The site on this target, a DUF6941 family protein from Amycolatopsis, poses a mixed chemical problem. Its strands offer backbone groups for hydrogen bonding, but their side chains place greasy surfaces near both positive and negative charges, and the adjoining loops are rich in glycine and serine. A 79-residue minibinder had to accommodate all of these.

Target sequence: MRINVLLGDSAQVDSGGKAHILGLGWTRTGSPTAPMAVVVLLSLEEEEEAGKSHHVVVQLLDHKGGVVDLSASGFRRLEFDATIEPKAGMRVELPAVAPIVIQLGSLPLKTGEAYTWSVAVDGESNPDWSVNFTTNARANDATVNTI

Starting binder sequence: MEFTFDLPGGRKLRLKITKKFKGVPTQINANDDGELELLVFNKDGESVIFRARPEDEEPIVKYSSGKEITYKEFLEEDR

The two are predicted to dock like this:
């Protein structure tokens, strides 16, 4: 199974199974953050993955790999079971893809820090199943050129 | 299918999704005031929103038709 994790300003899943994403691709935000949308794409790579239940975990990690407490958003981590059913004729074509949208308000994160949205599936993690962003440095963190 | 949210203080919120409403694609909205919403669809494109507020005893369930019931009533109708 392949996982892609994307960041946008906002996103919405439609009844046809597509995600609509505005403001895709930012890597820096303030603190408190702007509202953000985490979009997770679950893609089948092999036919035997279809029709099976897969356990998905989504978490925000700090630069030390510690789980960030998202209490302002009412959760610390999200976990659920996903099943992706293939359509007729898909066994030799593009992977089947299902979107999961997580729309969040402003997060009170530390300034000048690196963060990672991370996804695990069936107890397996992968550094590529993630997206990184940073928070802006504090306004009084001036650079001084000295030799 | 079940969605689990780890809440502050070690509490968990669990939302059971019936066979009628598929768990993917899905949307989770986490509002700034601590409200959580989970949106799922049925095969006909009808949607259901599970809304959990910190002040409420249990989540509510809103249908796209405008029907609203408690989460307990939703589970009873799913029998």
């Amino acid at each position: 199974m392949r996982i892609n994790v994307l960041l946008g300003d906002s996103a919405q899943v439609d009844s046809g199974g597509k995600a609509h994403i505005l403001g895709l691709g930012w890597t820096r935000t303030g603190s408190p953050t702007a509202p953000m949308a985490v979009v997770v794409l679950l893609s089948l790579e092999e036919e035997e993955e279809a029709g099976k239940s897969h356990h998905v975990v989504v978490q925000l990690l700090d630069h030390k790999g510690g789980v960030v407490d998202l209490s302002a958003s009412g959760f610390r981590r999200l976990e659920f079971d996903a099943t992706i059913e293939p359509k007729a004729g898909m066994r030799v074509e593009l992977p089947a893809v299902a979107p999961i949208v997580i729309q969040l308000g402003s997060l009170p994160l530390k300034t000048g820090e690196a963060y990672t949205w991370s996804v695990a599936v069936d107890g397996e993690s992968n550094p590529d199943w993630s997206v990184n962003f940073t928070t802006n440095a504090r306004a009084n963190d001036a650079t001084v050129n000295t030799i | 299918m079940e969605f689990t949210f780890d809440l502050p203080g070690g509490r968990k919120l669990r939302l059971k999704i019936t066979k009628k409403f598929k768990g993917v694609p899905t949307q989770i909205n986490a509002n700034d005031d601590g409200e959580l919403e989970l949106l799922v669809f049925n095969k006909d494109g009808e949607s259901v929103i599970f809304r959990a507020r910190p002040e409420d005893e249990e989540p509510i369930v809103k249908y796209s038709s405008g029907k609203e019931i408690t989460y307990k009533e939703f589970l009873e109708e799913d029998r």

All structures and effects described here came from computation, and none was measured in an experiment. Each variant was compared with its parent, the best design up to that point. Residues belong to the binder unless marked as the target's.

In the starting model, the binder's first strand paired with the target strand carrying R76 to E79, and its third strand paired with the target stretch from P99 to G105. F3, F5 and I28 met hydrophobic target side chains, while F41 lay against target V13, D14 and S15.

## Variant 1

D6E/P25A/L36I improved predicted binding. On the first strand, E6 kept the aspartate's backbone hydrogen bonds to target R76 and R77 and added salt bridges to them, although it also approached the like charge of target E79. The longer side chain plausibly reached the arginines more easily. In the loop before the third strand, A25 touched target V13, G17 and P99 as proline had, while I36 gave up the leucine's contact with target G74. No single change could be credited, and all three passed into the new parent.

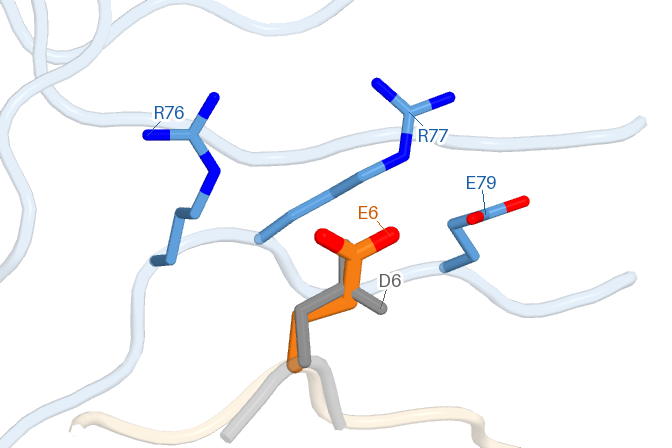
D6E beside target R76, R77 and E79, with the old side chain in gray, the new one in orange and target residues in blue. Dashes in these pictures mark polar contacts in a single prediction; the text counts only contacts that most of the models share.

## Variant 2

With E2D/E6D/F41I, the modelled interaction became weaker. D2 gained a backbone hydrogen bond to target D81, but D6 lost the salt bridge to target R77 and the backbone bond to target R76. On the fourth strand, I41 reached only target V13, whereas the broad phenylalanine ring had also covered target D14 and S15. Either set of losses could have contributed.

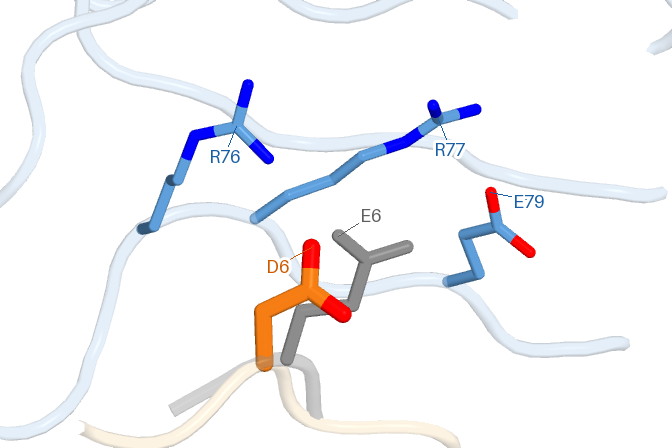
E6D with target R76, R77 and E79.

## Variant 3

Q27L/A30I, both in the third strand, sharply reduced predicted binding. Q27 had hydrogen-bonded to the backbone of target A11 and V13. Leucine has no polar group for this and retained only the contact with target V101. I30 gained packing against target F75 and L104 and a backbone bond to target G105, but E6 lost its salt bridge and backbone bond to target R77. The added hydrophobic contact apparently did not offset the lost polar bonds.

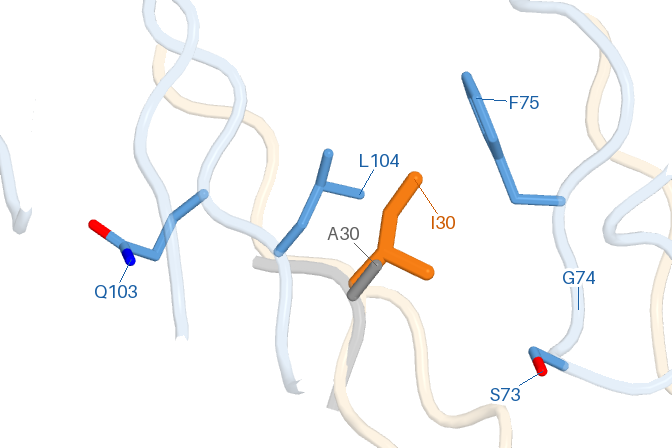
A30I among target S73, G74, F75, Q103 and L104.

## Variant 4

The modelled interaction was much weaker for P8V/I28V/A30G. V8 still met target S71, and the backbone bonds at positions 28 and 30 survived. However, the shorter V28 no longer reached target I102, and nearby T26 lost contact with target I100. Trimming two side chains may have loosened the third strand, and glycine also tends to destabilize strands.

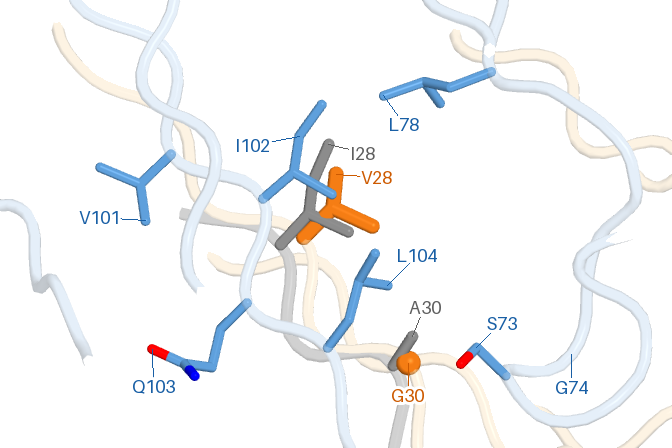
I28V and A30G with target residues including L78, I102, Q103 and L104.

## Variant 5

V24N/F74Y strengthened the modelled interaction. V24, in a loop, had only grazed target A98 and P99. N24 was similarly peripheral, though it also brushed target G16, G17 and V97. Helix position 74 had no steady target contact with either ring. A polar amide may suit a lightly buried loop, but the contacts did not explain the gain. This variant became the parent.

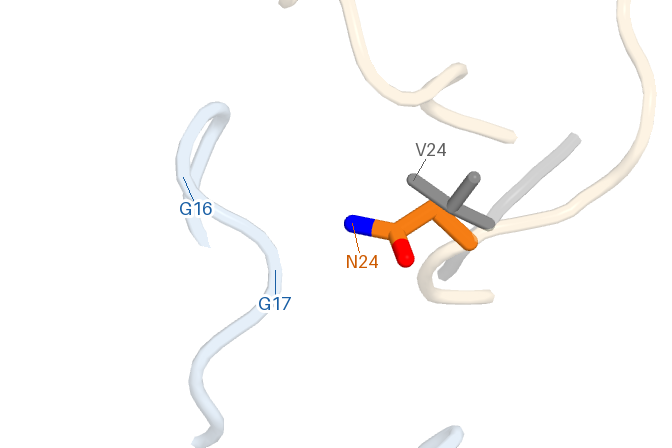
V24N near target G16 and G17.

## Variant 6

Predicted binding fell steeply with L13M/N31T/I69V. Positions 13 and 69, in the second and seventh strands, made no steady target contact before or after, and position 31 remained at the fringe of target S73. The contacts left the loss unexplained, although an effect on the binder's own fold was possible.

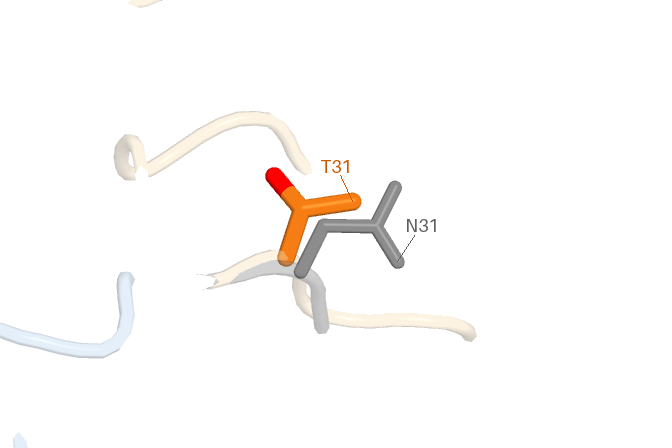
N31T, with no target residue close enough to be drawn.

## Variant 7

E2F/F3H, near the start of the first strand, greatly weakened the modelled interaction. F2 gained a backbone bond to target D81, and H3 still lay against target F80. Histidine is smaller and more polar than phenylalanine, so it may have been a poorer partner for that hydrophobic ring, but its effect was not separated from that of E2F.

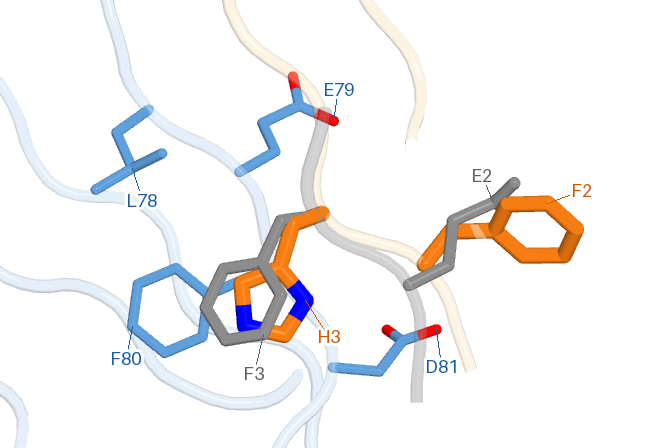
F3H and E2F alongside target L78, E79, F80 and D81.

## Variant 8

For L7E/I28V, predicted binding was greatly reduced. L7 had lightly touched target S71, G74 and F75, whereas E7 brushed only target G74, and neighboring E6 lost its backbone bond and packing with target R77. A charge beside the target's phenylalanine may have disturbed the first strand. This time V28 kept target I102 and also touched target L78, so lost packing at position 28 could not be the explanation.

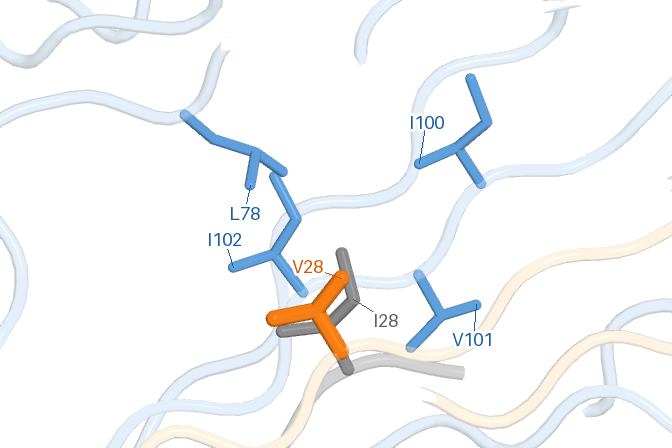
I28V facing target L78, I100, V101 and I102.

## Variant 9

E6I/L7I also made the modelled interaction much weaker. I6 preserved the backbone bonds to target R76 and R77 but could form no salt bridges. I7 stayed in light contact with target G74 and F75 and drew away from target S71. The loss could have come from the missing charge, from the different branching at position 7, or from both.

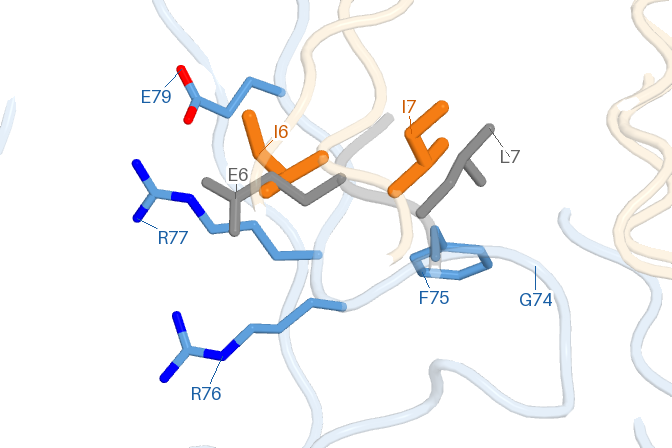
E6I and L7I with target G74, F75, R76, R77 and E79.

## Variant 10

G23N improved predicted binding. The loop glycine had made no steady target contact, whereas asparagine hydrogen-bonded to the backbone of target S15 and rested against target G17. A short amide is well suited to the exposed backbone of such a loop. Elsewhere, L7 settled against target F75, N24 against target A98 and A30 against target L104, while K22 lost a salt bridge to target E85. As the only change, G23N accounted for the gain and was carried into the parent.

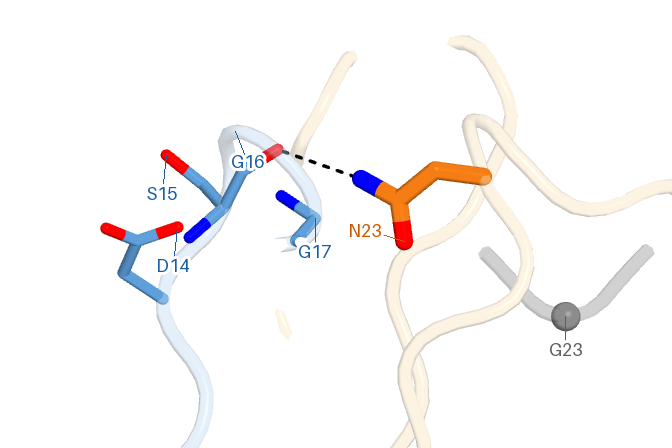
G23N near target D14, S15, G16 and G17, with the old binder laid onto the new pose.

## Variant 11

T4I left predicted binding essentially unchanged, and the parent was retained. Like threonine, isoleucine lay against target E79 and shared a backbone bond with it. Both residues are beta-branched and favor strands, so the hydroxyl appeared dispensable.

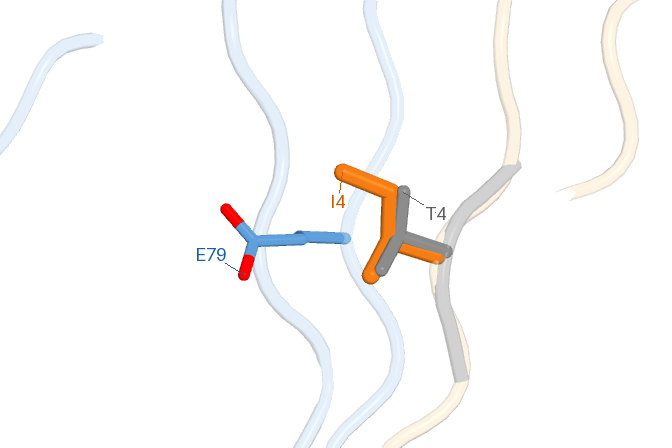
T4I next to target E79.

## Variant 12

A25E/Q27H/F41V caused a large drop in predicted binding. The complex could not be modelled with confidence, so no new contacts could be assigned. In the parent, all three positions met target V13. Introducing a charge at 25, replacing the hydrogen-bonding amide at 27 and removing the ring at 41 may together have disrupted that patch.

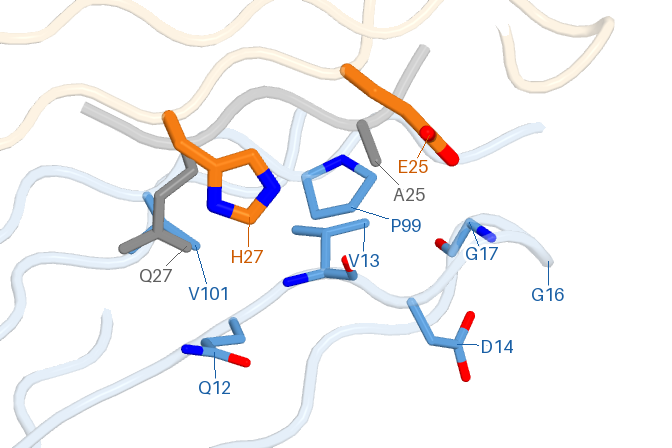
Q27H and A25E with target residues including V13, G17, P99 and V101.

## Variant 13

The modelled interaction was about as strong with E6I/D33L as in the parent, which stayed in place. I6 replaced the salt bridges with packing against target R76 and R77 and kept the backbone bonds. In a loop, L33 lost the aspartate's faint contact with target A72, while E2 gained a backbone bond to target D81. The charge at position 6 thus seemed optional, which cast suspicion on L7I in variant 9, although the parents differed.

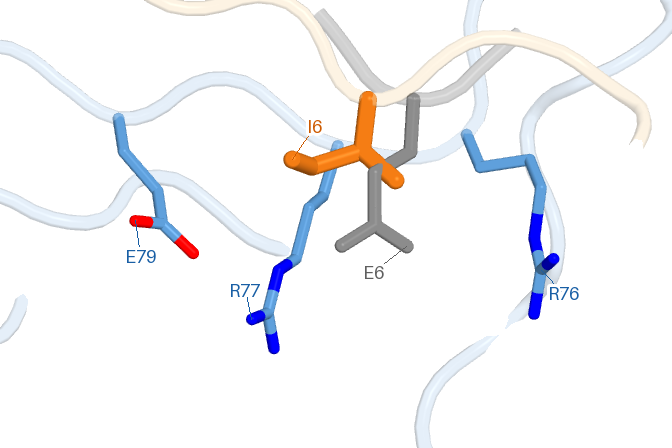
E6I against target R76, R77 and E79.

## Variant 14

E6D/T26I made little difference to predicted binding and was not adopted. D6 lost the salt bridges but held the backbone bonds to target R76 and R77. On the third strand, I26 reproduced the threonine's backbone bonds to target P99 and V101 and its contact with target I100. This again suggested that strand pairing mattered more than charge at position 6, and made E6D a less likely sole cause of the loss in variant 2.

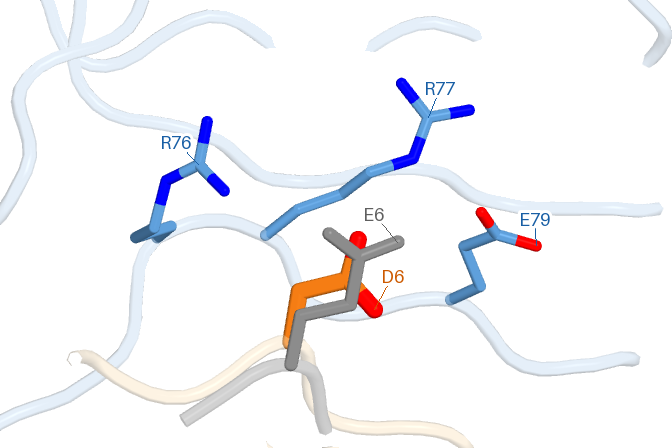
E6D beside target R76, R77 and E79.

## Variant 15

N24L reduced predicted binding. Leucine moved away from target A98, which asparagine had contacted, and lay against target G16 and G17. At the same time, N23 lost its hydrogen bond to target S15 and its contact with target G17. The larger hydrophobic side chain appeared to displace its neighbor from the target loop.

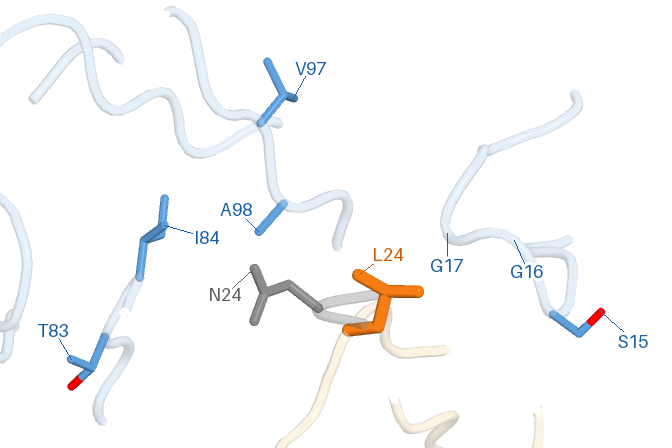
N24L with target residues including S15, G16, G17 and A98.

## Variant 16

E6L/P8S/G45D gave a weaker modelled interaction. L6 kept its backbone bonds without the salt bridges, S8 only grazed target S71 where proline had fitted against it, and position 45 in the fifth strand remained marginal to target S15. T4 also lost packing with target E79. Since an uncharged residue had been tolerated at position 6, the loss of the rigid proline or the new charge at 45 may have contributed.

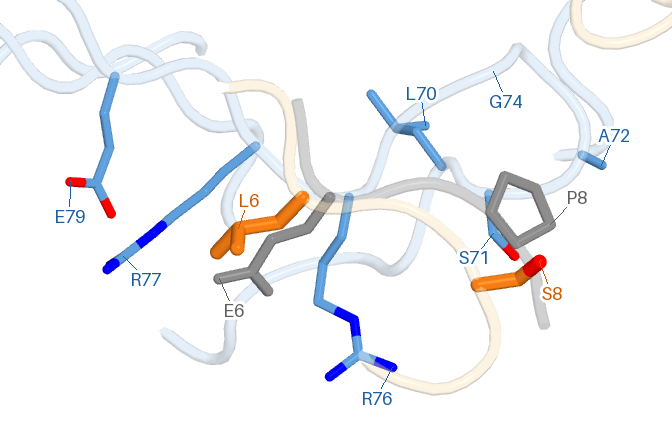
E6L and P8S with target residues including S71, R76, R77 and E79.

## Variant 17

Predicted binding was reduced by F3L. Leucine still touched target L78 and F80, but I28 lost contact with target L78, A30 with target L104, and E6 lost its salt bridge to target R77. The larger aromatic ring probably filled this hydrophobic patch better and helped seat both strands, a reading consistent with variant 7.

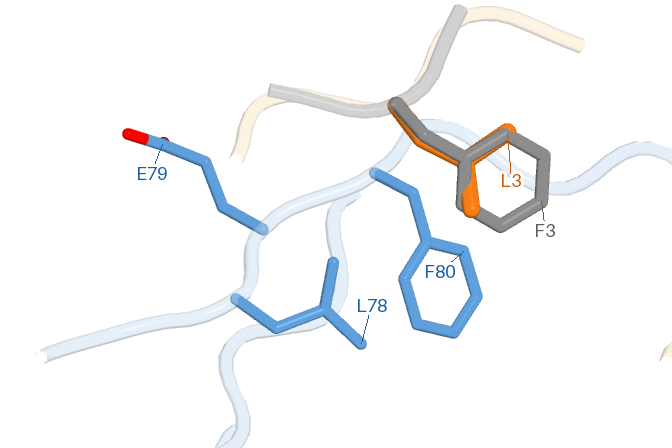
F3L facing target L78, E79 and F80.

## Variant 18

M1H had no appreciable effect on the modelled interaction and was not kept. The terminal methionine had only skimmed target D81, and histidine skimmed target D81 and T83. Neither side chain seemed engaged enough to matter.

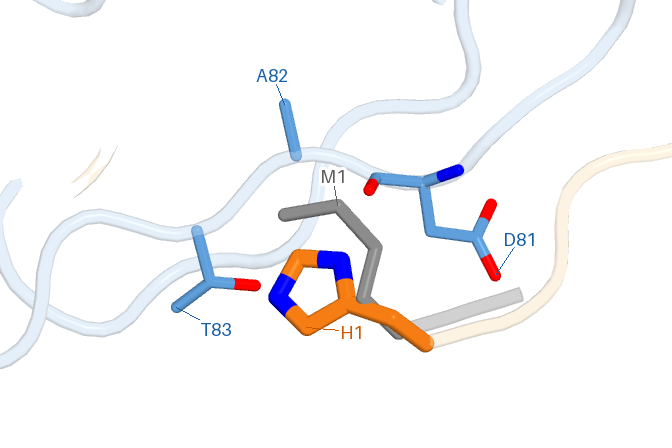
M1H near target D81, A82 and T83.

## What the predictions favor

The best design was variant 10, which carried D6E/G23N/V24N/P25A/L36I/F74Y. Its interface was modelled with confidence, and its predicted binding was much improved over the start.

Final binder sequence: MEFTFELPGGRKLRLKITKKFKNNATQINANDDGEIELLVFNKDGESVIFRARPEDEEPIVKYSSGKEITYKEYLEEDR

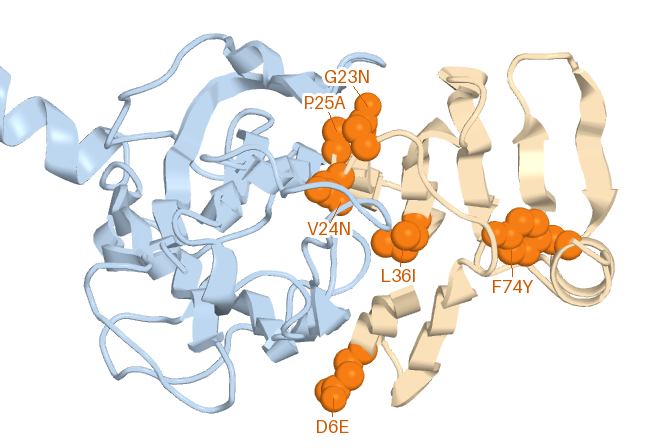
The final complex, with the target in pale blue, the binder in pale orange and side chains that differ from the start as orange spheres.

The predictions favored a binder that paired with two target strands, through the backbone of positions 4 and 6 on one side and 26, 28 and 30 on the other. Positions 4, 6 and 26 tolerated isoleucine with that pairing intact, and the salt bridges from E6 were not essential. Hydrophobic contact came from F3, F5, L7, I28 and A30, against target F75, L78, F80, I102 and L104. The preference for phenylalanine over leucine at position 3 was shown directly, whereas F5 was never varied and support for the others came from combined changes.

Around the target's A11 to G17 segment, the models favored amides at 23 and 27 to bond with target backbone, asparagine over leucine at 24, a small residue at 25 and an aromatic ring at 41. Of these, only positions 23 and 24 were tested alone. The predictions argued against shrinking F3 or placing a bulky hydrophobic residue at 24 and, less directly, against replacing L7, P8, Q27, I28, A30 or F41, or assuming that residues outside the interface could be changed freely.